The binder covers a surface of a bacterial CarD family transcriptional regulator that runs from a set of strands, with exposed methionines and aromatic side chains, across to neighbouring helices. It lays two helices of its own over this surface.

Target sequence: MFKIGDKAVYPAQGVVEVKAIEAKEFSGEKKEFYILRIIDTDMTIMLPTTNVDTVGMRCLVDPDHVARVYGILREEKTANGSLPSWSRRQKIYQDKIRSGDLCEVAMVLRELYFIKEGKDLSYGEKKYLEHARRLVIQELAYAKGASEKQISEEVEKIFLH

Starting binder: NLTAEELKEIFQKLIKEIKKLRKKFRKNGGKPSPEERKKFDELFDKALEFQELYFEKQWEELQ

This is the structural model for those sequences.
Amino acid sequence: MFKIGDKAVYPAQGVVEVKAIEAKEFSGEKKEFYILRIIDTDMTIMLPTTNVDTVGMRCLVDPDHVARVYGILREEKTANGSLPSWSRRQKIYQDKIRSGDLCEVAMVLRELYFIKEGKDLSYGEKKYLEHARRLVIQELAYAKGASEKQISEEVEKIFLH
Amino acid sequence: NLTAEELKEIFQKLIKEIKKLRKKFRKNGGKPSPEERKKFDELFDKALEFQELYFEKQWEELQ
């Protein structure tokens, strides 16, 4: 159960703040909704309080998970075969980002950074990189109590050569 | 067919209208009239509908 003022993570949308809890009547029954603000935007979204688990809304990652995320980002590129087709990679990226698991999102981010080292990214690849990067940096910043700029610099240093 | 940005604009405007009605209800002691309640519920349903369309459109535009 989240309270007004709590920070949480909404899969694929990022860090949200609980701004209010509203009631709406459905056929004589009262149903409650979280009113959520997506951090760093003026965007508000609504979530039935009963749908938290279904959509995968969760608390910010703890220090152990933070360490796992950095471990994933720091994993060295392995020699392997050719990449799957773009169509297949899109499906994989979407599934990982929609999972709400920050380690899964970090895997997407890492892969796209490796591809970027070898070639210019396509428009679609750039969009996935930007999305995954935002989700990872934003949550790490909140979890660590650091600025997004500081986290962004840490991530760039991991992939510099 | 609307873009993700157009869908976002629509449901954000509906949320603003919901907030305005809620503020009006507070002025009236927090008890909306049957007509005010009906309008609030209709706006809420519409906002939820467009919010879901927006989430799906975001994925389509990422391709």
């Amino acid at each position: 159960m989240f309270k007004i003022g709590d920070k949480a993570v909404y899969p694929a949308q990022g860090v949200v703040e609980v701004k209010a809890i509203e009631a709406k009547e459905f056929s004589g029954e009262k149903k409650e909704f979280y009113i959520l603000r997506i951090i760093d935007t003026d965007m508000t979204i609504m979530l039935p309080t009963t749908n938290v688990d279904t959509v995968g809304m969760r608390c910010l990652v703890d220090p152990d998970h933070v360490a796992r995320v950095y471990g994933i980002l720091r994993e060295e590129k392995t020699a392997n075969g050719s990449l799957p087709s773009w169509s297949r990679r899109q499906k994989i990226y979407q599934d990982k980002i929609r999972s709400g698991d920050l380690c899964e999102v970090a895997m997407v981010l890492r892969e796209l950074y490796f591809i970027k080292e070898g070639k210019d990214l396509s428009y679609g690849e750039k969009k996935y990189l930007e999305h995954a990067r935002r989700l990872v940096i934003q949550e790490l910043a909140y979890a660590k109590g650091a600025s997004e700029k500081q986290i962004s610099e840490e991530v760039e240093k991991i992939f510099l050569h | 067919n609307l873009t993700a940005e157009e869908l976002k604009e629509i449901f954000q405007k509906l949320i603003k209208e919901i907030k305005k009605l809620r503020k009006k209800f507070r002025k009236n002691g927090g008890k909306p009239s049957p007509e005010e309640r009906k309008k609030f519920d209709e706006l809420f349903d519409k906002a939820l509908e467009f919010q879901e369309l927006y989430f799906e459109k975001q994925w389509e535009e990422l391709q």

All structures and outcomes here are computed, so stronger and weaker refer to predictions rather than measured affinities. Each trial modifies the baseline, the best design up to that point. Binder positions 8 to 26 lie in the first helix, and 37 to 62 in the second.

## Trial 1: position 48

Binder L48 rests against target F33 and M46. What does L48->Y do?

Predicted binding is stronger, and Y48 enters the baseline. The tyrosine keeps target M46, trades F33 for P48 and hydrogen-bonds to N51. Its ring and hydroxyl probably suit a spot where nonpolar surface meets a polar side chain.

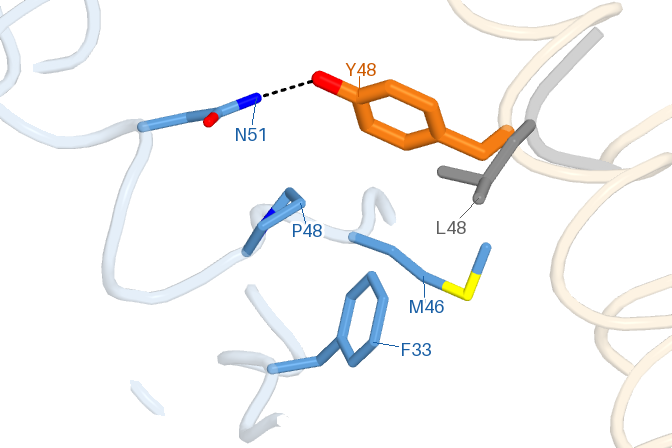
L48->Y near target F33, M46, P48 and N51, with the old side chain gray, the new one orange and target residues blue. Only one of the repeated predictions is pictured each time, with dashes for its possible hydrogen bonds; the discussion ignores those that don't recur across predictions.

## Trial 2: positions 48, 55 and 63

Binder Y48 contacts target M46, P48 and N51, F55 lies against Y10, Q13 and I45, and the terminal Q63 grazes Q90 and Q94. What follows from Y48->L, F55->A and Q63->V?

The result is a large predicted loss, and the binder shifts on the target. V63 reaches target G124, but A55 holds no steady contact and L48 gives up N51. Undoing the first trial's gain likely explains part, and removing the F55 ring may add to it.

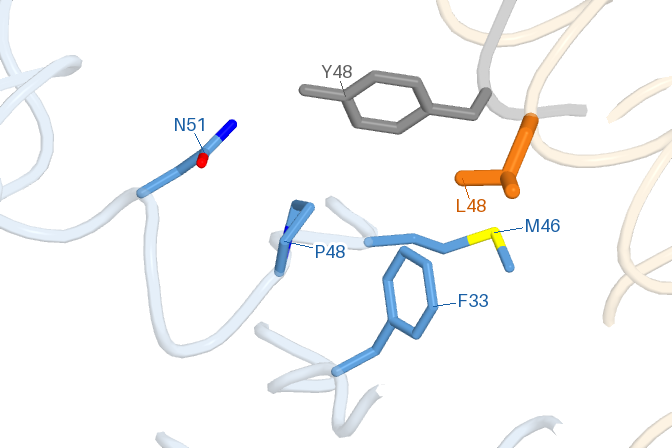
Y48->L beside target F33, M46, P48 and N51.

## Trial 3: position 44

Binder F44 sits on target K24, F33 and M46. How does F44->Y compare?

Predicted binding is essentially unchanged, so F44 stays. Tyrosine touches the same three residues, suggesting that the ring does the work and the hydroxyl adds little.

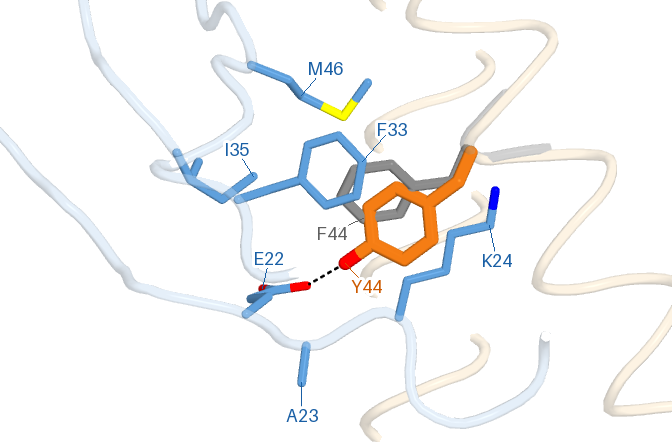
F44->Y with target K24, F33, I35 and M46.

## Trial 4: positions 44, 48 and 62

Binder F44 and Y48 share target M46, while L62 touches target Y128 and bonds to Q90 through its backbone. What comes of F44->D, Y48->M and L62->A?

Predicted binding is far weaker, and the binder cannot be placed reliably. With no contacts to read, the cause is uncertain, though losing two rings and putting a charge on a largely nonpolar patch are plausible contributors.

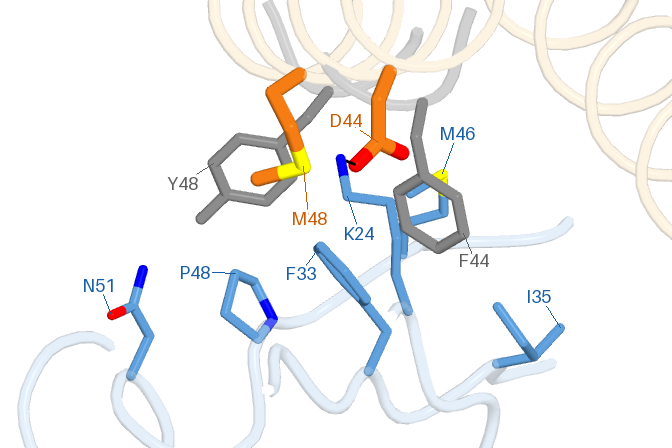
F44->D and Y48->M near target K24, F33, M46 and P48.

## Trial 5: positions 11 and 41

Binder F11 covers target M43 and I45, and D41 lies against target K24. How do F11->K and D41->I fare?

They bring a large predicted loss. K11 keeps target M43 and bonds to the T44 backbone but leaves I45, while I41 still touches K24. Binder Q12 loses its own bond to T44, and Y48 its bond to N51. Lysine may be ill suited to this greasy spot, but the two effects cannot be separated.

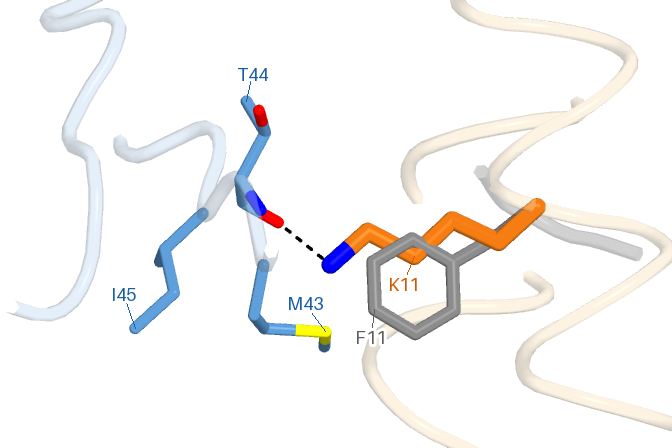
F11->K beside target M43, T44 and I45.

## Trial 6: position 47

Binder A47 only brushes target M46. What happens with A47->F?

Predicted binding drops sharply. The phenylalanine does pack against target I45 and M46, so the contacts alone do not explain the loss. A large ring may crowd the place where the binder settles onto the strand.

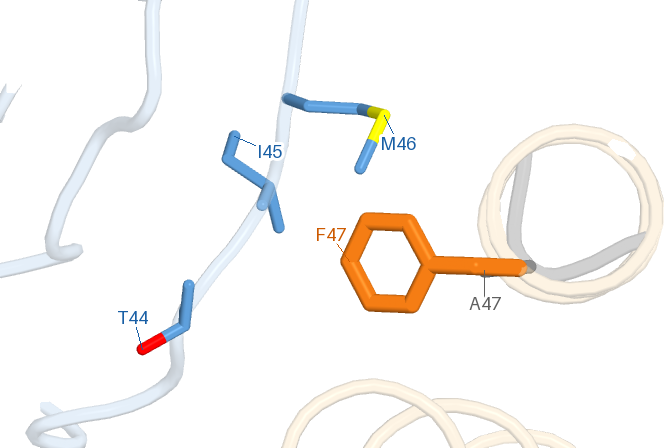
A47->F near target T44, I45 and M46.

## Trial 7: positions 48 and 58

Binder Y48 spans target M46, P48 and N51, and Q58 hydrogen-bonds to target Q13. What is the effect of Y48->S with Q58->H?

The predicted loss is large. S48 has no lasting contact, H58 hardly reaches target Q13, and binder F55 leaves target Y10. Serine offers a hydroxyl, but probably lacks the reach and packing surface of tyrosine. Either substitution could contribute.

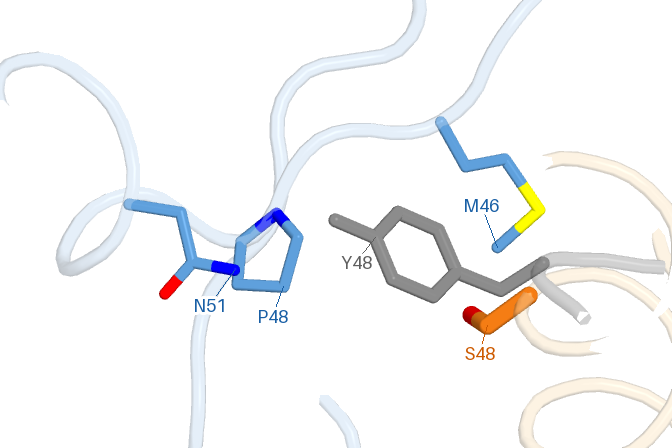
Y48->S with target M46, P48 and N51.

## Trial 8: positions 12, 18 and 41

Binder Q12 touches target M43 and bonds to the T44 backbone, I18 has no steady partner, and D41 meets target K24. Where do Q12->F, I18->V and D41->E lead?

Predicted binding is much weaker. F12 merely grazes target D42, V18 remains out of contact and E41 keeps K24, while binder Y48 loses its bond to target N51. Phenylalanine cannot replace glutamine's side-chain hydrogen bond, a likely but unisolated cause.

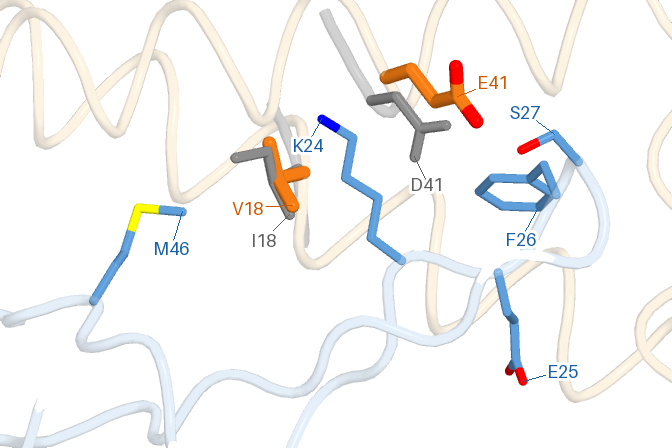
D41->E and I18->V with target K24, E25, F26 and M46.

## Trial 9: positions 22 and 51

Binder R22 forms a salt bridge with target E22, and binder Q51 packs against target I45 and M46, bonding to the M46 backbone. What do R22->F and Q51->N change?

A large predicted loss follows. F22 scarcely touches target E22. The new asparagine bonds to the backbones of target T44 and M46, but binder Q12 loses its T44 bond. The shorter amide may pull the helices out of position, though the missing salt bridge could also matter.

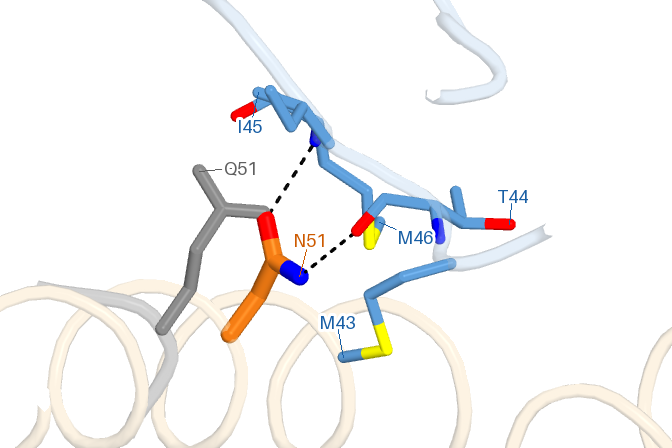
Q51->N along target M43, T44, I45 and M46.

## Trial 10: positions 41 and 62

Binder D41 contacts target K24, and L62 contacts target Y128 and Q90. What results from D41->N and L62->M?

This is a predicted gain, and both join the baseline. M62 lies across target K127, Y128 and H131, while N41 lightly touches K24, E25 and F26. Binder I18, F40 and W59 pick up target M46, F33 and Y128, respectively. Flexible methionine may fit the helical surface better, but the credit belongs to the pair.

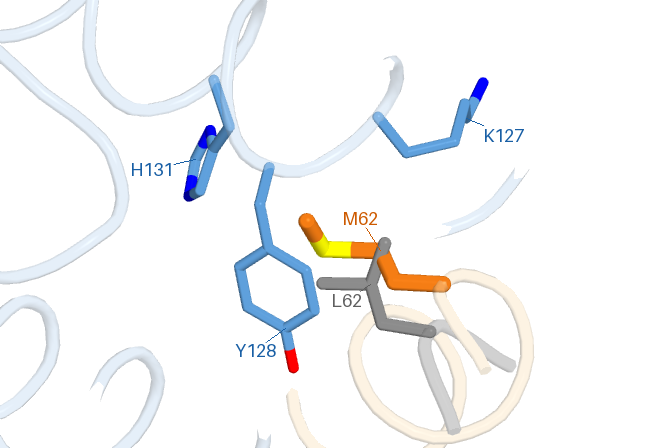
L62->M beside target K127, Y128 and H131.

## Trial 11: position 15

Binder I15 lies over target T44, I45 and M46. How does I15->V fare?

Predicted binding is weaker. Valine, one carbon smaller, retains only target T44, so isoleucine's extra reach probably helps cover the strand.

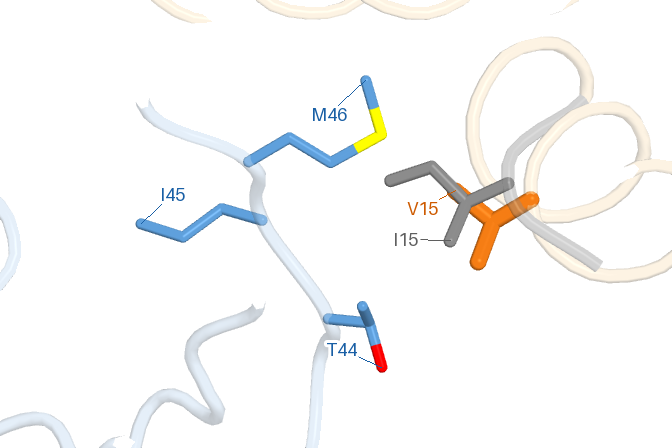
I15->V over target T44, I45 and M46.

## Trial 12: positions 15 and 59

Binder I15 covers target T44 to M46, and W59 touches target A12, Q94, I97, R98, Y128 and H131. What does I15->V do together with W59->M?

The pair gives a predicted loss. V15 again keeps only target T44, and M59 holds just Q94 and R98. Methionine covers less surface than tryptophan, but I15->V causes a loss by itself, so the cost of W59->M is unclear.

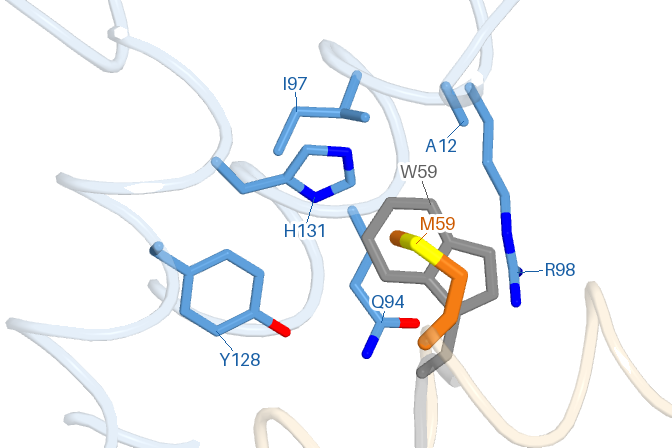
W59->M among target A12, Q94, I97, R98, Y128 and H131.

## Trial 13: positions 8, 51 and 58

Binder K8 rests on target M43, Q51 bonds to the target M46 backbone, and Q58 bonds to target Q13. What follows from K8->R, Q51->M and Q58->K?

Predicted binding weakens. R8 adds a bond to the target T41 backbone and K58 keeps the Q13 bond, but M51 only packs against I45. Binder F55 also leaves target I45. The lost bond to the M46 backbone is a plausible cause, though it is not tested alone.

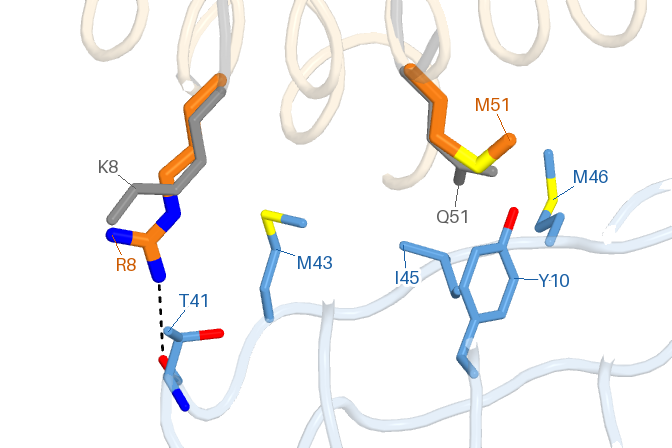
Q51->M and K8->R near target T41, M43, I45 and M46.

## Trial 14: positions 8, 22 and 37

Binder K8 touches target M43, R22 pairs with target E22 and bonds to the A23 backbone, and R37 skims target E25 and F26. How do K8->R, R22->L and R37->Q compare?

Predicted binding is stronger, and all three carry forward. R8 bonds to the target T41 backbone, L22 packs against E22, and Q37 lies on K24 while bonding to the E25 backbone. The new backbone bonds may outweigh the lost arginine contacts, though no single substitution can be credited.

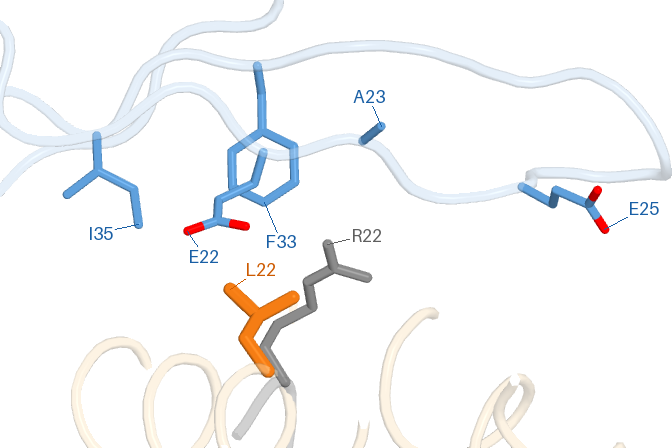
R22->L near target E22, A23, F33 and I35.

## Trial 15: position 63

Binder Q63 makes glancing contact with target Q90 and Y123. What does Q63->E do?

The prediction hardly moves, and the baseline stands. E63 rests on target Q90 without forming a salt bridge, so this chain end probably contributes little.

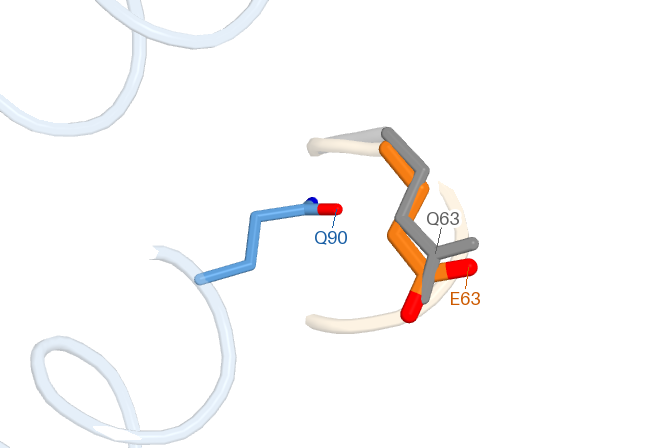
Q63->E beside target Q90.

## Trial 16: positions 11 and 54

Binder F11 contacts target M43 and I45, and Y54 also contacts M43. What comes of F11->L with Y54->M?

Predicted binding stays level, and neither is kept. L11 only brushes target T44 and I45, while M54 keeps M43. Binder Q37 and N41 gain contacts with target E25. Nonpolar side chains may suffice here without rings.

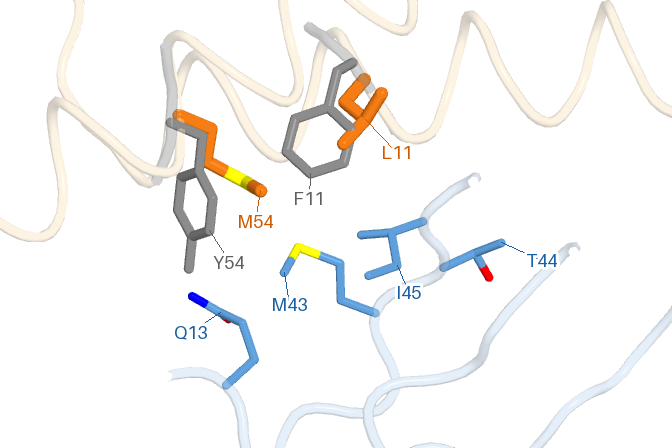
F11->L and Y54->M around target M43, T44 and I45.

## Trial 17: position 40

Binder F40 lies against target K24 and F33. How does F40->M fare?

There is no clear predicted change, so F40 remains. M40 hardly touches target K24, while binder N41 swaps target F26 for a bond to the E25 backbone. That may compensate, or the ring may matter little.

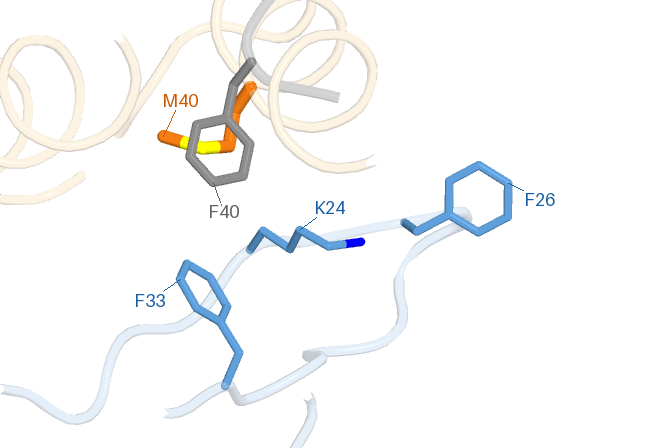
F40->M with target K24, F26 and F33.

## Trial 18: position 19

Binder K19 grazes target I35 and T44. What is the effect of K19->M?

Predicted binding is about the same, and K19 stays. M19 packs against target I35 and binder D45 pairs with target K24, but binder N41 leaves target F26. These small exchanges may cancel out.

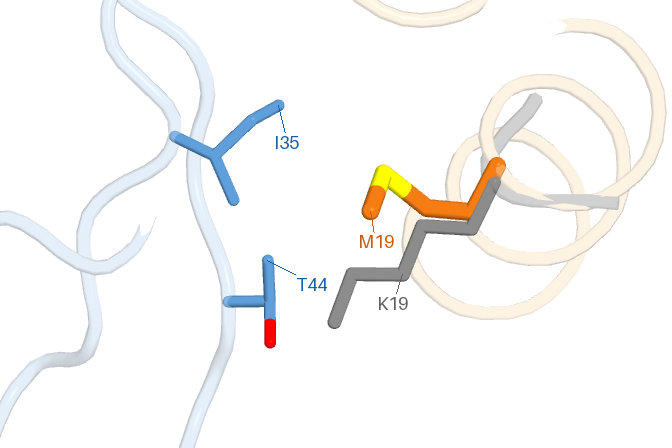
K19->M near target I35 and T44.

## The resulting design

The best design comes from trial 14 and carries K8->R, R22->L, R37->Q, D41->N, L48->Y and L62->M. Its interface is confidently modelled, and its predicted binding is far stronger than that of the starting binder.

Final binder: NLTAEELREIFQKLIKEIKKLLKKFRKNGGKPSPEEQKKFNELFDKAYEFQELYFEKQWEEMQ

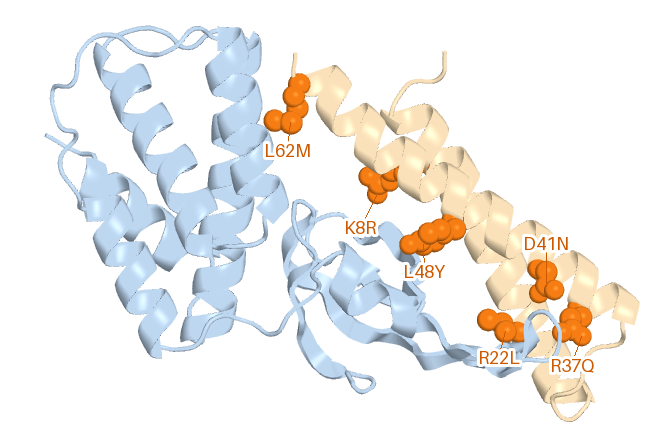
The final complex, with the target pale blue, the binder pale orange and side chains that differ from the start as orange spheres.

## What the target wants

The predictions favor a binder that combines nonpolar cover with backbone hydrogen bonds along the target strand from M43 to M46. That means isoleucine rather than valine at binder position 15, nonpolar residues at 11 and 54, and a small one at 47. Glutamines at 12 and 51 supply the bonds, and every trial replacing either gives a predicted loss, although always alongside other substitutions.

Beside this strand, the predictions favor an aromatic ring at binder position 44 and tyrosine at 48, reaching target P48 and N51. Binder F55 and Q58 meet target Q13, while W59 and M62 spread over the target helices, though their individual contributions are untested. At the edges, R8, L22 and Q37 are favored as a group, and N41 together with M62. Positions 19, 40 and 63 tolerate the substitutions tried.

The clearest things to avoid are a bulky ring at 47 and a shorter side chain at 15. Combinations that put a charge at 11 or 44, or a small residue at 48 or 55, also bring large predicted losses.